Biochemist: The target is D-alanyl carrier protein from Lactobacillales: MDDIKNKVIEVLADVTSTDEETVKGWDGQDLFGNGFLDSMGTVELLVQLQDELDIEVPVSEFDRSQWDTLDKICDQIRKLQK

The starting minibinder is: SYYTAEEIREELSDLIDRVAEIPEEALSPRSARLIRAVMRFIEEDILPQPYYSEDLFNIAKFALEDLLRFLRAEVQ

Here is the predicted structure of the unmutated complex.
């Protein structure tokens, strides 16, 4: 958990050009609804997560509502790594 | 709901061509990184698949549209 969440925070900070401490403050918040993450940032996030974590995001099963918080992103990664 | 790869190619092809026409030397380092990530996503993750979720298609489409708008402002 800590490794995955730490990596997601690191990648989010990079794609949003925001420091990690601020990104940690987004915990529990809707990343899309609050405007923290837009479509270009989402593409960068997905590309970086696939490369860094050696996972493949399933294009036919992608549901944005299952990726809209930090914890949901981590849950999706855990599912894809199994 | 799903989209086929052919539907995706038809909808996105003009946007892809417009992005590919922008000379790399006219781009800031951040813009070049964004283009490579978006084009890699589309060419390697989207287009090879037989079907796409509506959410993923919209993310790809809006990312290309936003990227084009951003780059046109930067180059002009």
């Amino acid at each position: 958990m800590d490794d995955i969440k730490n990596k997601v925070i690191e990648v989010l900070a990079d794609v949003t050009s925001t420091d990690e401490e601020t990104v940690k403050g987004w915990d529990g918040q809707d990343l899309f609804g609050n405007g923290f993450l837009d479509s270009m940032g989402t593409v960068e996030l997905l590309v970086q997560l696939q490369d860094e974590l050696d996972i493949e995001v399933p294009v036919s099963e992608f549901d944005r509502s299952q990726w809209d918080t930090l914890d949901k992103i981590c849950d999706q990664i855990r599912k894809l790594q199994k | 709901s799903y989209y086929t790869a052919e539907e995706i190619r038809e909808e996105l092809s003009d946007l892809i061509d417009r992005v590919a026409e922008i000379p790399e030397e006219a781009l800031s380092p951040r813009s070049a990184r964004l283009i490579r990530a978006v084009m890699r996503f589309i060419e390697e993750d989207i287009l090879p698949q037989p079907y796409y979720s509506e959410d993923l298609f919209n993310i790809a489409k809006f990312a290309l549209e936003d990227l084009l708008r951003f780059l046109r402002a930067e180059v002009q």

All structures and binding effects here come from computation rather than measurement.

What happens to binding with A37V? The binder's A37, in helix 2, only grazes target V43, E44 and V47.

Structural biologist: Predicted binding is roughly unchanged, so the parent stays. Valine rests against target E44 and V47, to no evident benefit.

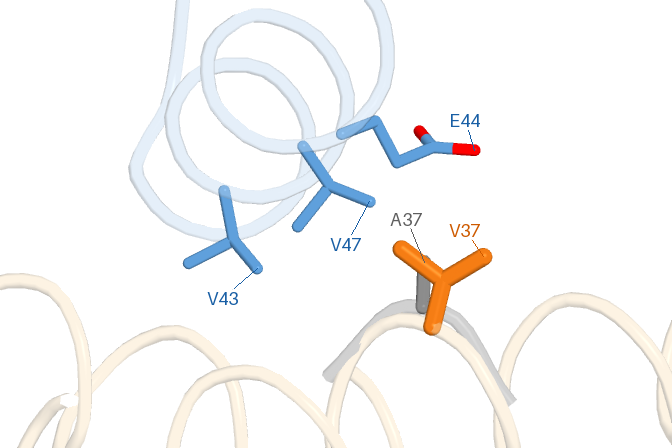
A37V beside target V43, E44 and V47, with the old side chain gray, the new one orange and target residues blue. Only one of the repeated predictions is pictured each time, with dashes for its possible hydrogen bonds; the text goes by what most predictions agree on, which may be fewer bonds.

Biochemist: Does I59L make a better or a worse binder? This helix 3 isoleucine contacts target T42 and F62.

Structural biologist: A far better one, by prediction, and it becomes the parent. Leucine keeps both contacts and adds target S39 and V43. Branching farther from the backbone probably fits this patch better.

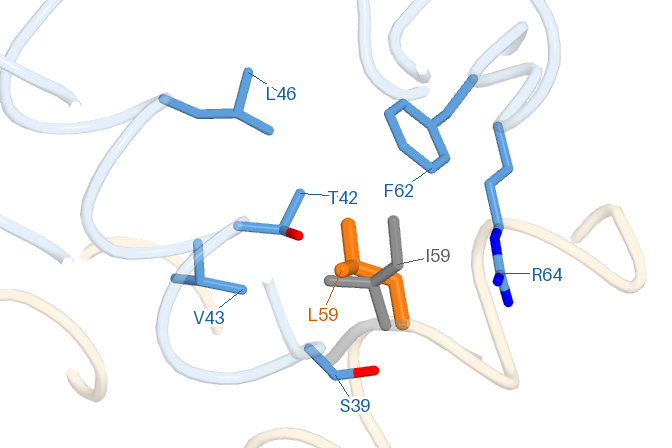
I59L among target S39, T42, V43 and F62.

Biochemist: Would D55N help or hurt? This helix 3 aspartate lies against target F62 and the similarly charged D63, and hydrogen-bonds to the backbone of target R64.

Structural biologist: It is predicted to hurt badly. Asparagine holds no stable contact, suggesting that the carboxylate's hydrogen bond outweighs any repulsion.

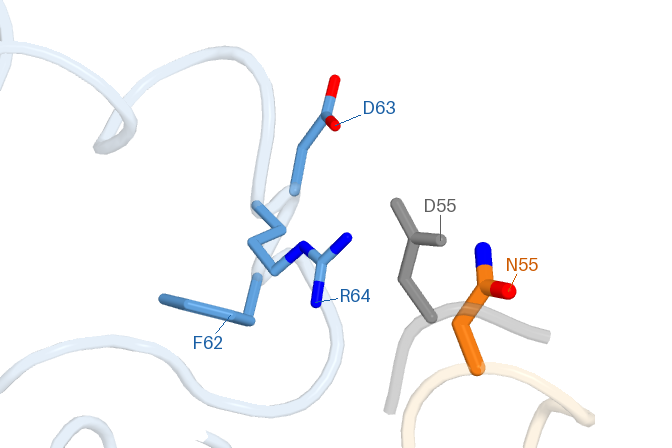
D55N beside target F62, D63 and R64.

Biochemist: Does binding survive F62S intact? The binder's own F62, in helix 3, just brushes target S39.

Structural biologist: No, modelled binding weakens sharply in this parent. Serine brushes the same residue, so the local contacts don't explain the drop.

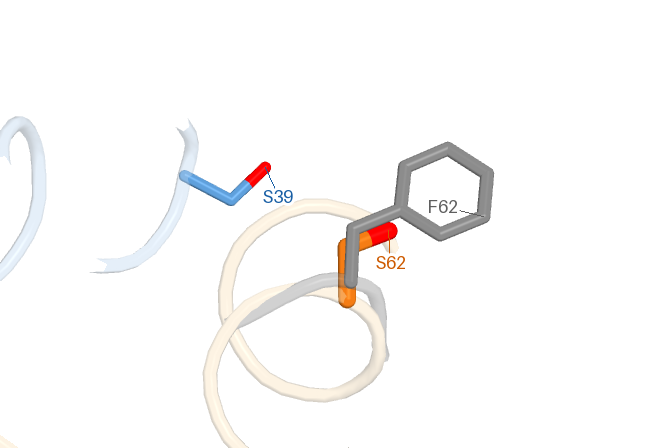
Binder F62S near target S39.

Biochemist: What happens with D66N and L67K together? Both helix 3 residues touch target M40, and the aspartate sits near target D38.

Structural biologist: Predicted binding gets much weaker, with no reliable placement of the binder. Lysine may suit the greasy methionine poorly, but either substitution could be responsible.

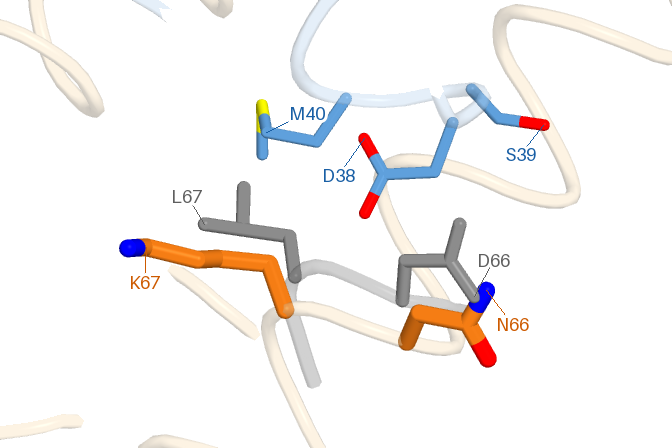
D66N and L67K near target D38, S39 and M40.

Biochemist: Is the binder better or worse with D55P, replacing the aspartate that bonds to target R64's backbone?

Structural biologist: Far worse, in the prediction. Proline only skims target F62. It cannot make that hydrogen bond and may also alter the local backbone.

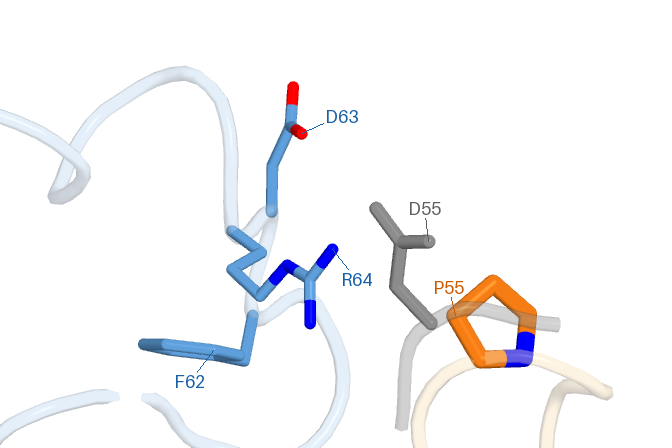
D55P beside target F62, D63 and R64.

Biochemist: Would R30E help or hurt? This helix 2 arginine scarcely reaches target D14 and S17.

Structural biologist: Neither, really; predicted binding is similar and the parent stays. Glutamate finds no lasting partner, so this position seems peripheral enough to tolerate charge reversal.

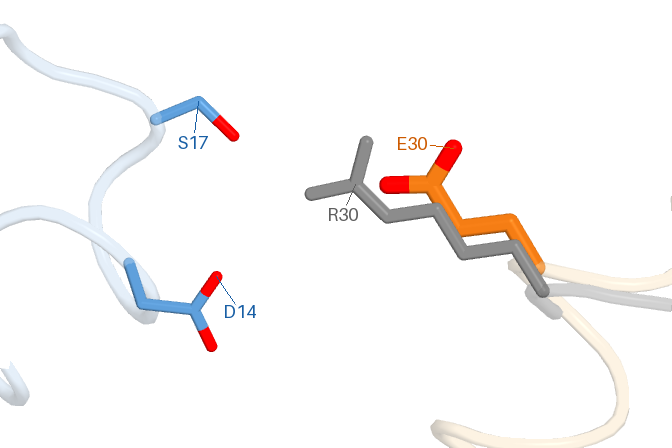
R30E near target D14 and S17.

Biochemist: Does binding survive L34Y plus S53M? Binder L34, in helix 2, leans on target M40 and E44, while binder S53, in strand 2, grazes target F62.

Structural biologist: No, it is predicted to weaken greatly, and no trustworthy complex emerges. Either larger side chain might crowd the interface.

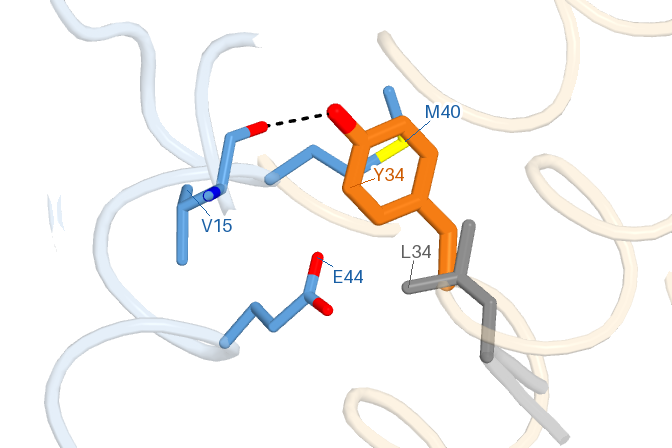
L34Y near target V15, M40 and E44.

Biochemist: What happens with F41A plus D55K? Binder F41, in helix 2, covers target V43, L46, V47 and V59, and binder D55 holds target R64's backbone.

Structural biologist: Computed binding gets far weaker, without a dependable binding orientation. The mutant plausibly loses both hydrophobic packing and a hydrogen bond, though their shares can't be separated.

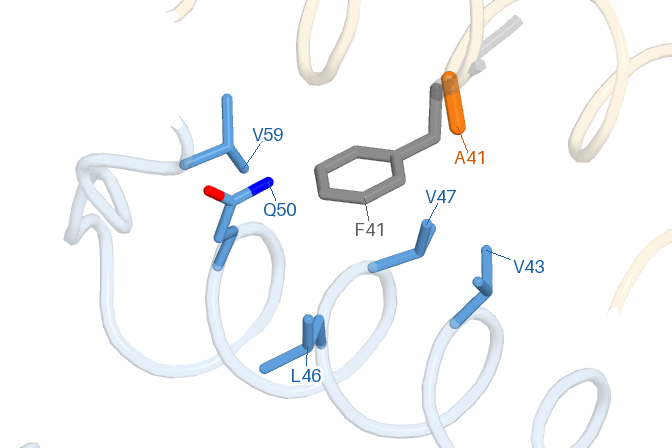
F41A, laid onto the parent's pose, beside target V43, L46, V47 and V59.

Biochemist: Do R30K and D55S make a better or a worse binder? The arginine skims target D14 and S17; the aspartate engages target F62, D63 and R64.

Structural biologist: A much worse one, as modelled. Lysine hydrogen-bonds to target S17, but serine hardly reaches the aspartate's partners. Given the single mutants, the missing backbone bond is the likelier cause.

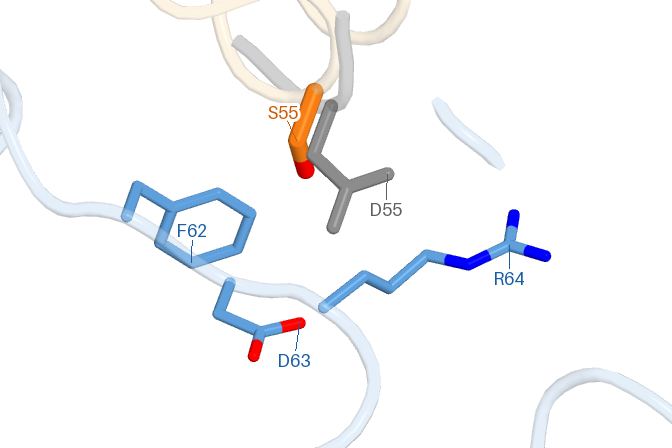
D55S beside target F62, D63 and R64.

Biochemist: Would D45L with D66E help or hurt? Binder D45, in helix 2, sits near acidic target E56; binder D66 touches target M40, near target D38.

Structural biologist: They are expected to hurt. Leucine makes no steady contact. Glutamate hydrogen-bonds to the backbone of target S39 and M40 but stays near target D38's negative charge. These contacts don't clearly explain the loss.

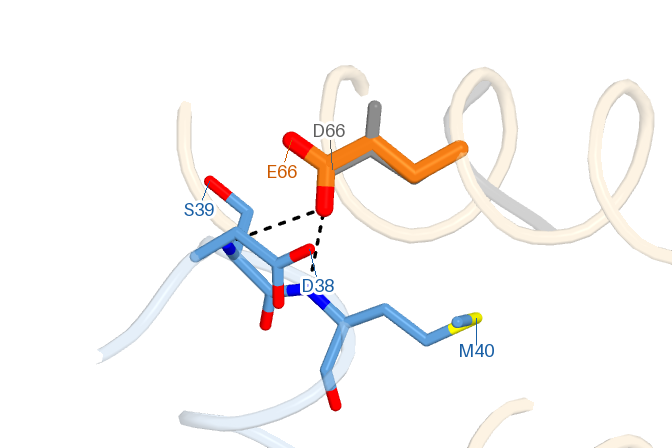
D66E beside target D38, S39 and M40.

Biochemist: Does binding survive Y52L with L56A? Binder Y52, in strand 2, has no stable target contact, and binder L56, in helix 3, rests on target V59.

Structural biologist: Yes, and it is predicted to improve, making this mutant the parent. Both new residues contact target S60, the alanine retains target V59, and binder Y2 gains a hydrogen bond to target E61. Smaller side chains may let this target loop settle closer, though neither earns the credit alone.

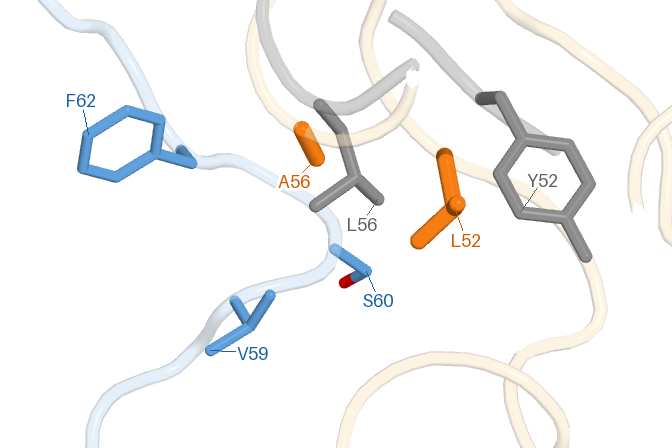
L56A and Y52L beside target V59, S60 and F62.

Biochemist: What happens if F62S now comes with I35K? Binder I35, in helix 2, has no steady target partner, and binder F62 brushes target S39.

Structural biologist: Predicted binding improves, and both substitutions carry forward. Lysine finds no partner either, and serine still only brushes target S39, so their contacts offer no explanation. Since F62S alone is strongly unfavorable in the earlier parent, its effect apparently depends on the surrounding sequence.

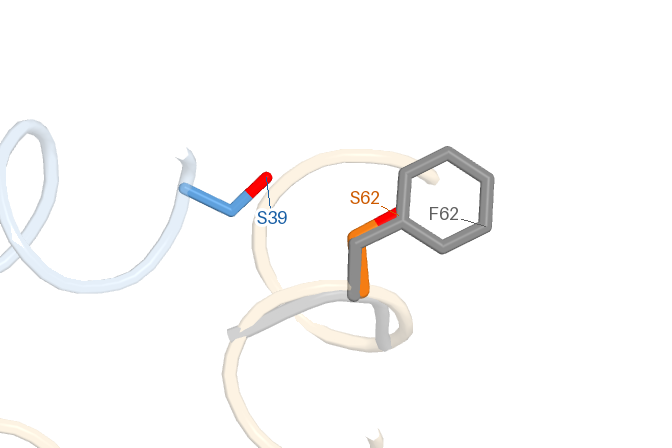
Binder F62S near target S39.

Biochemist: Is the binder better or worse with Y51L and L52R in strand 2? The tyrosine hydrogen-bonds to target E61, and the leucine touches target S60.

Structural biologist: Neither; it stays comparable in the prediction, and the parent stands. The new leucine contacts target S60, while arginine pairs backbone to backbone with that serine and touches target E61. These gains may offset the lost hydrogen bonds to that glutamate.

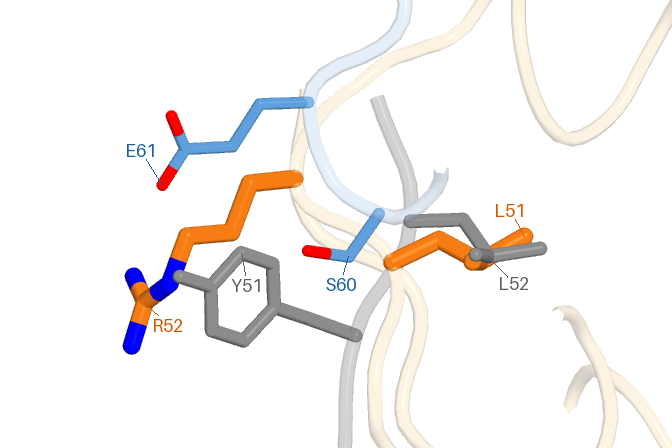
L52R and Y51L beside target S60 and E61.

Biochemist: Would Y51F with D66G help or hurt? They remove the hydroxyl near target E61 and the side chain lying on target M40.

Structural biologist: Neither, by prediction, so the parent stays. Phenylalanine only grazes target S60 and E61, and glycine hardly meets target M40. Both original contacts seem dispensable.

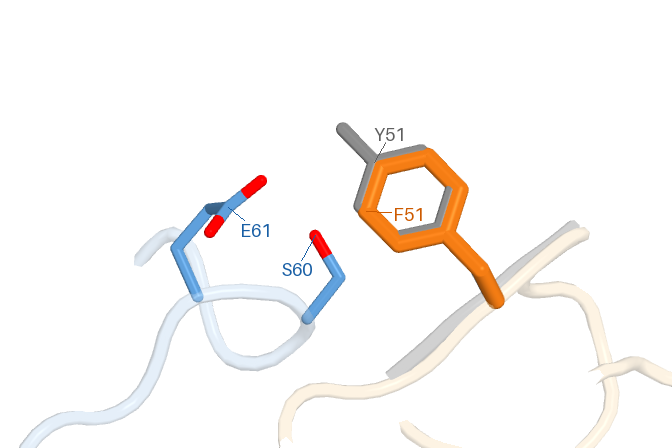
Y51F beside target S60 and E61.

Biochemist: Does binding survive R40M intact? This helix 2 arginine lies on target V47 and forms a salt bridge with target D51.

Structural biologist: Yes, modelled binding is about the same, and the parent is kept. Methionine preserves the contact with target V47, suggesting that the salt bridge adds little.

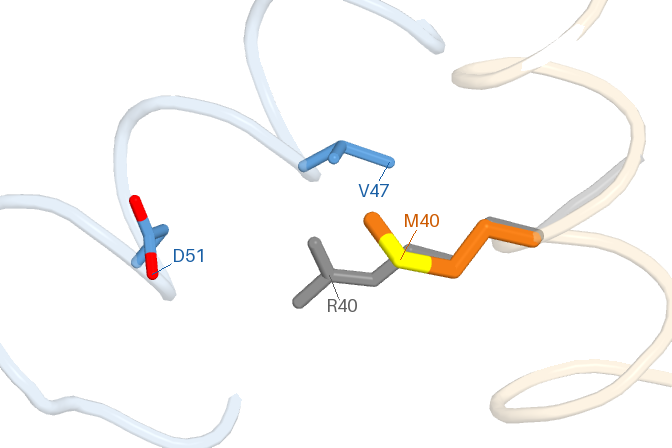
R40M beside target V47 and D51.

Biochemist: What happens with S62N, where the binder's serine lightly touches target S39?

Structural biologist: Nothing much in the prediction, so serine stays. Asparagine touches just as lightly, consistent with a position at the rim.

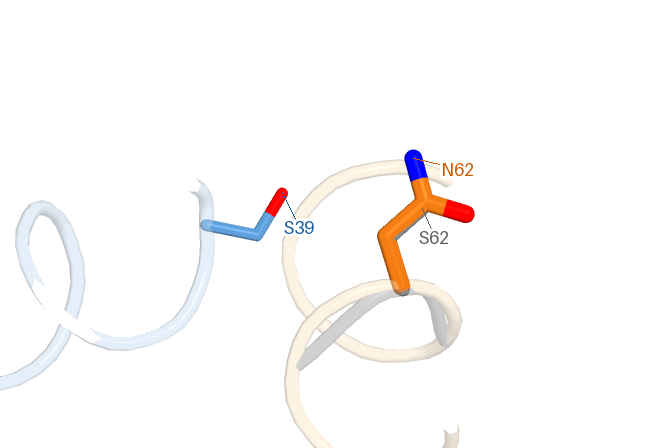
S62N near target S39.

Biochemist: Do L52E and L67E make a better or a worse binder? These leucines contact target S60 and M40, respectively.

Structural biologist: A far worse one, as computed. Binder E52 pairs with target S60's backbone but brings negative charge near target E61, which loses its hydrogen bonds to binder Y2 and Y51. Binder E67 still lies on target M40. Repulsion, charge against a nonpolar surface, or both could be responsible.

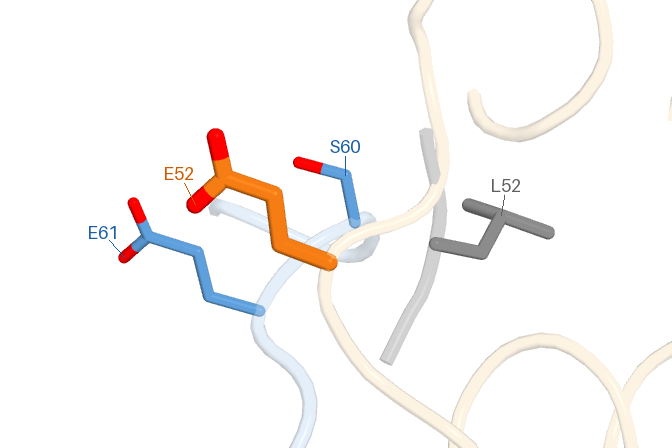
L52E beside target S60 and E61.

Biochemist: Would L59Y help or hurt? The leucine nestles among target S39, T42, V43 and F62.

Structural biologist: It is predicted to hurt greatly. Tyrosine hydrogen-bonds to target T42 and reaches target R64, but loses target V43, and binder S53 loses its bond to target F62's backbone. The ring is probably too bulky here.

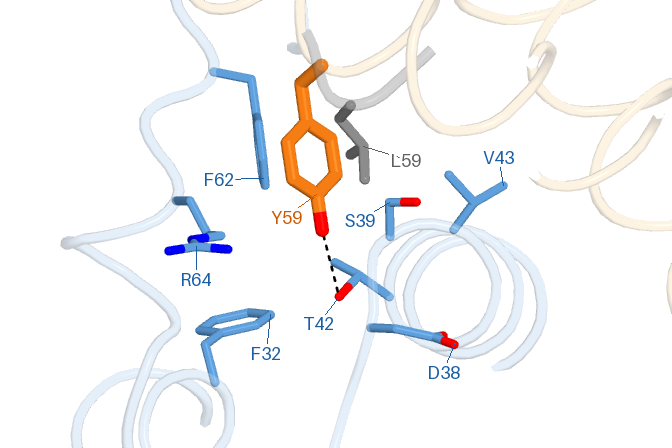
L59Y among target S39, T42, V43, F62 and R64.

Biochemist: Which design ranks best overall?

Structural biologist: The one carrying I35K, Y52L, L56A, I59L and F62S, predicted to bind far better than the start, with a confidently modelled interface: SYYTAEEIREELSDLIDRVAEIPEEALSPRSARLKRAVMRFIEEDILPQPYLSEDAFNLAKSALEDLLRFLRAEVQ

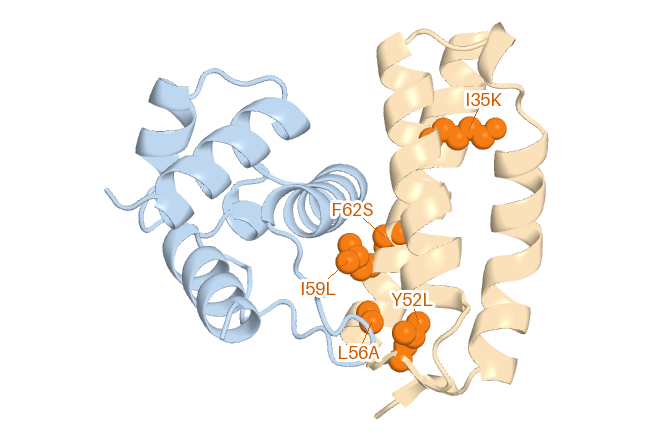
The final complex, with the target pale blue, the binder pale orange and side chains that differ from the start as orange spheres.

Biochemist: What does this target want from a binder?

Structural biologist: The predictions most clearly favor two binder residues: leucine at 59, against target S39, T42, V43 and F62, and aspartate at 55, bonded to target R64's backbone. Paired substitutions suggest, less firmly, keeping binder F41 over target V43, V47 and V59, and binder L34 and L67 on target M40. They also favor binder L52 with A56 along the target loop around S60 and, in that setting, binder K35 with S62. Binder positions 30, 37, 40 and 51 tolerate the changes tried.

The predictions disfavor replacing binder D55, putting tyrosine at 59, and the combinations that place a charge at 67 or an acid at 52. Extra hydrogen bonds alone don't ensure better predicted binding; side chains that fit the surface appear to matter more.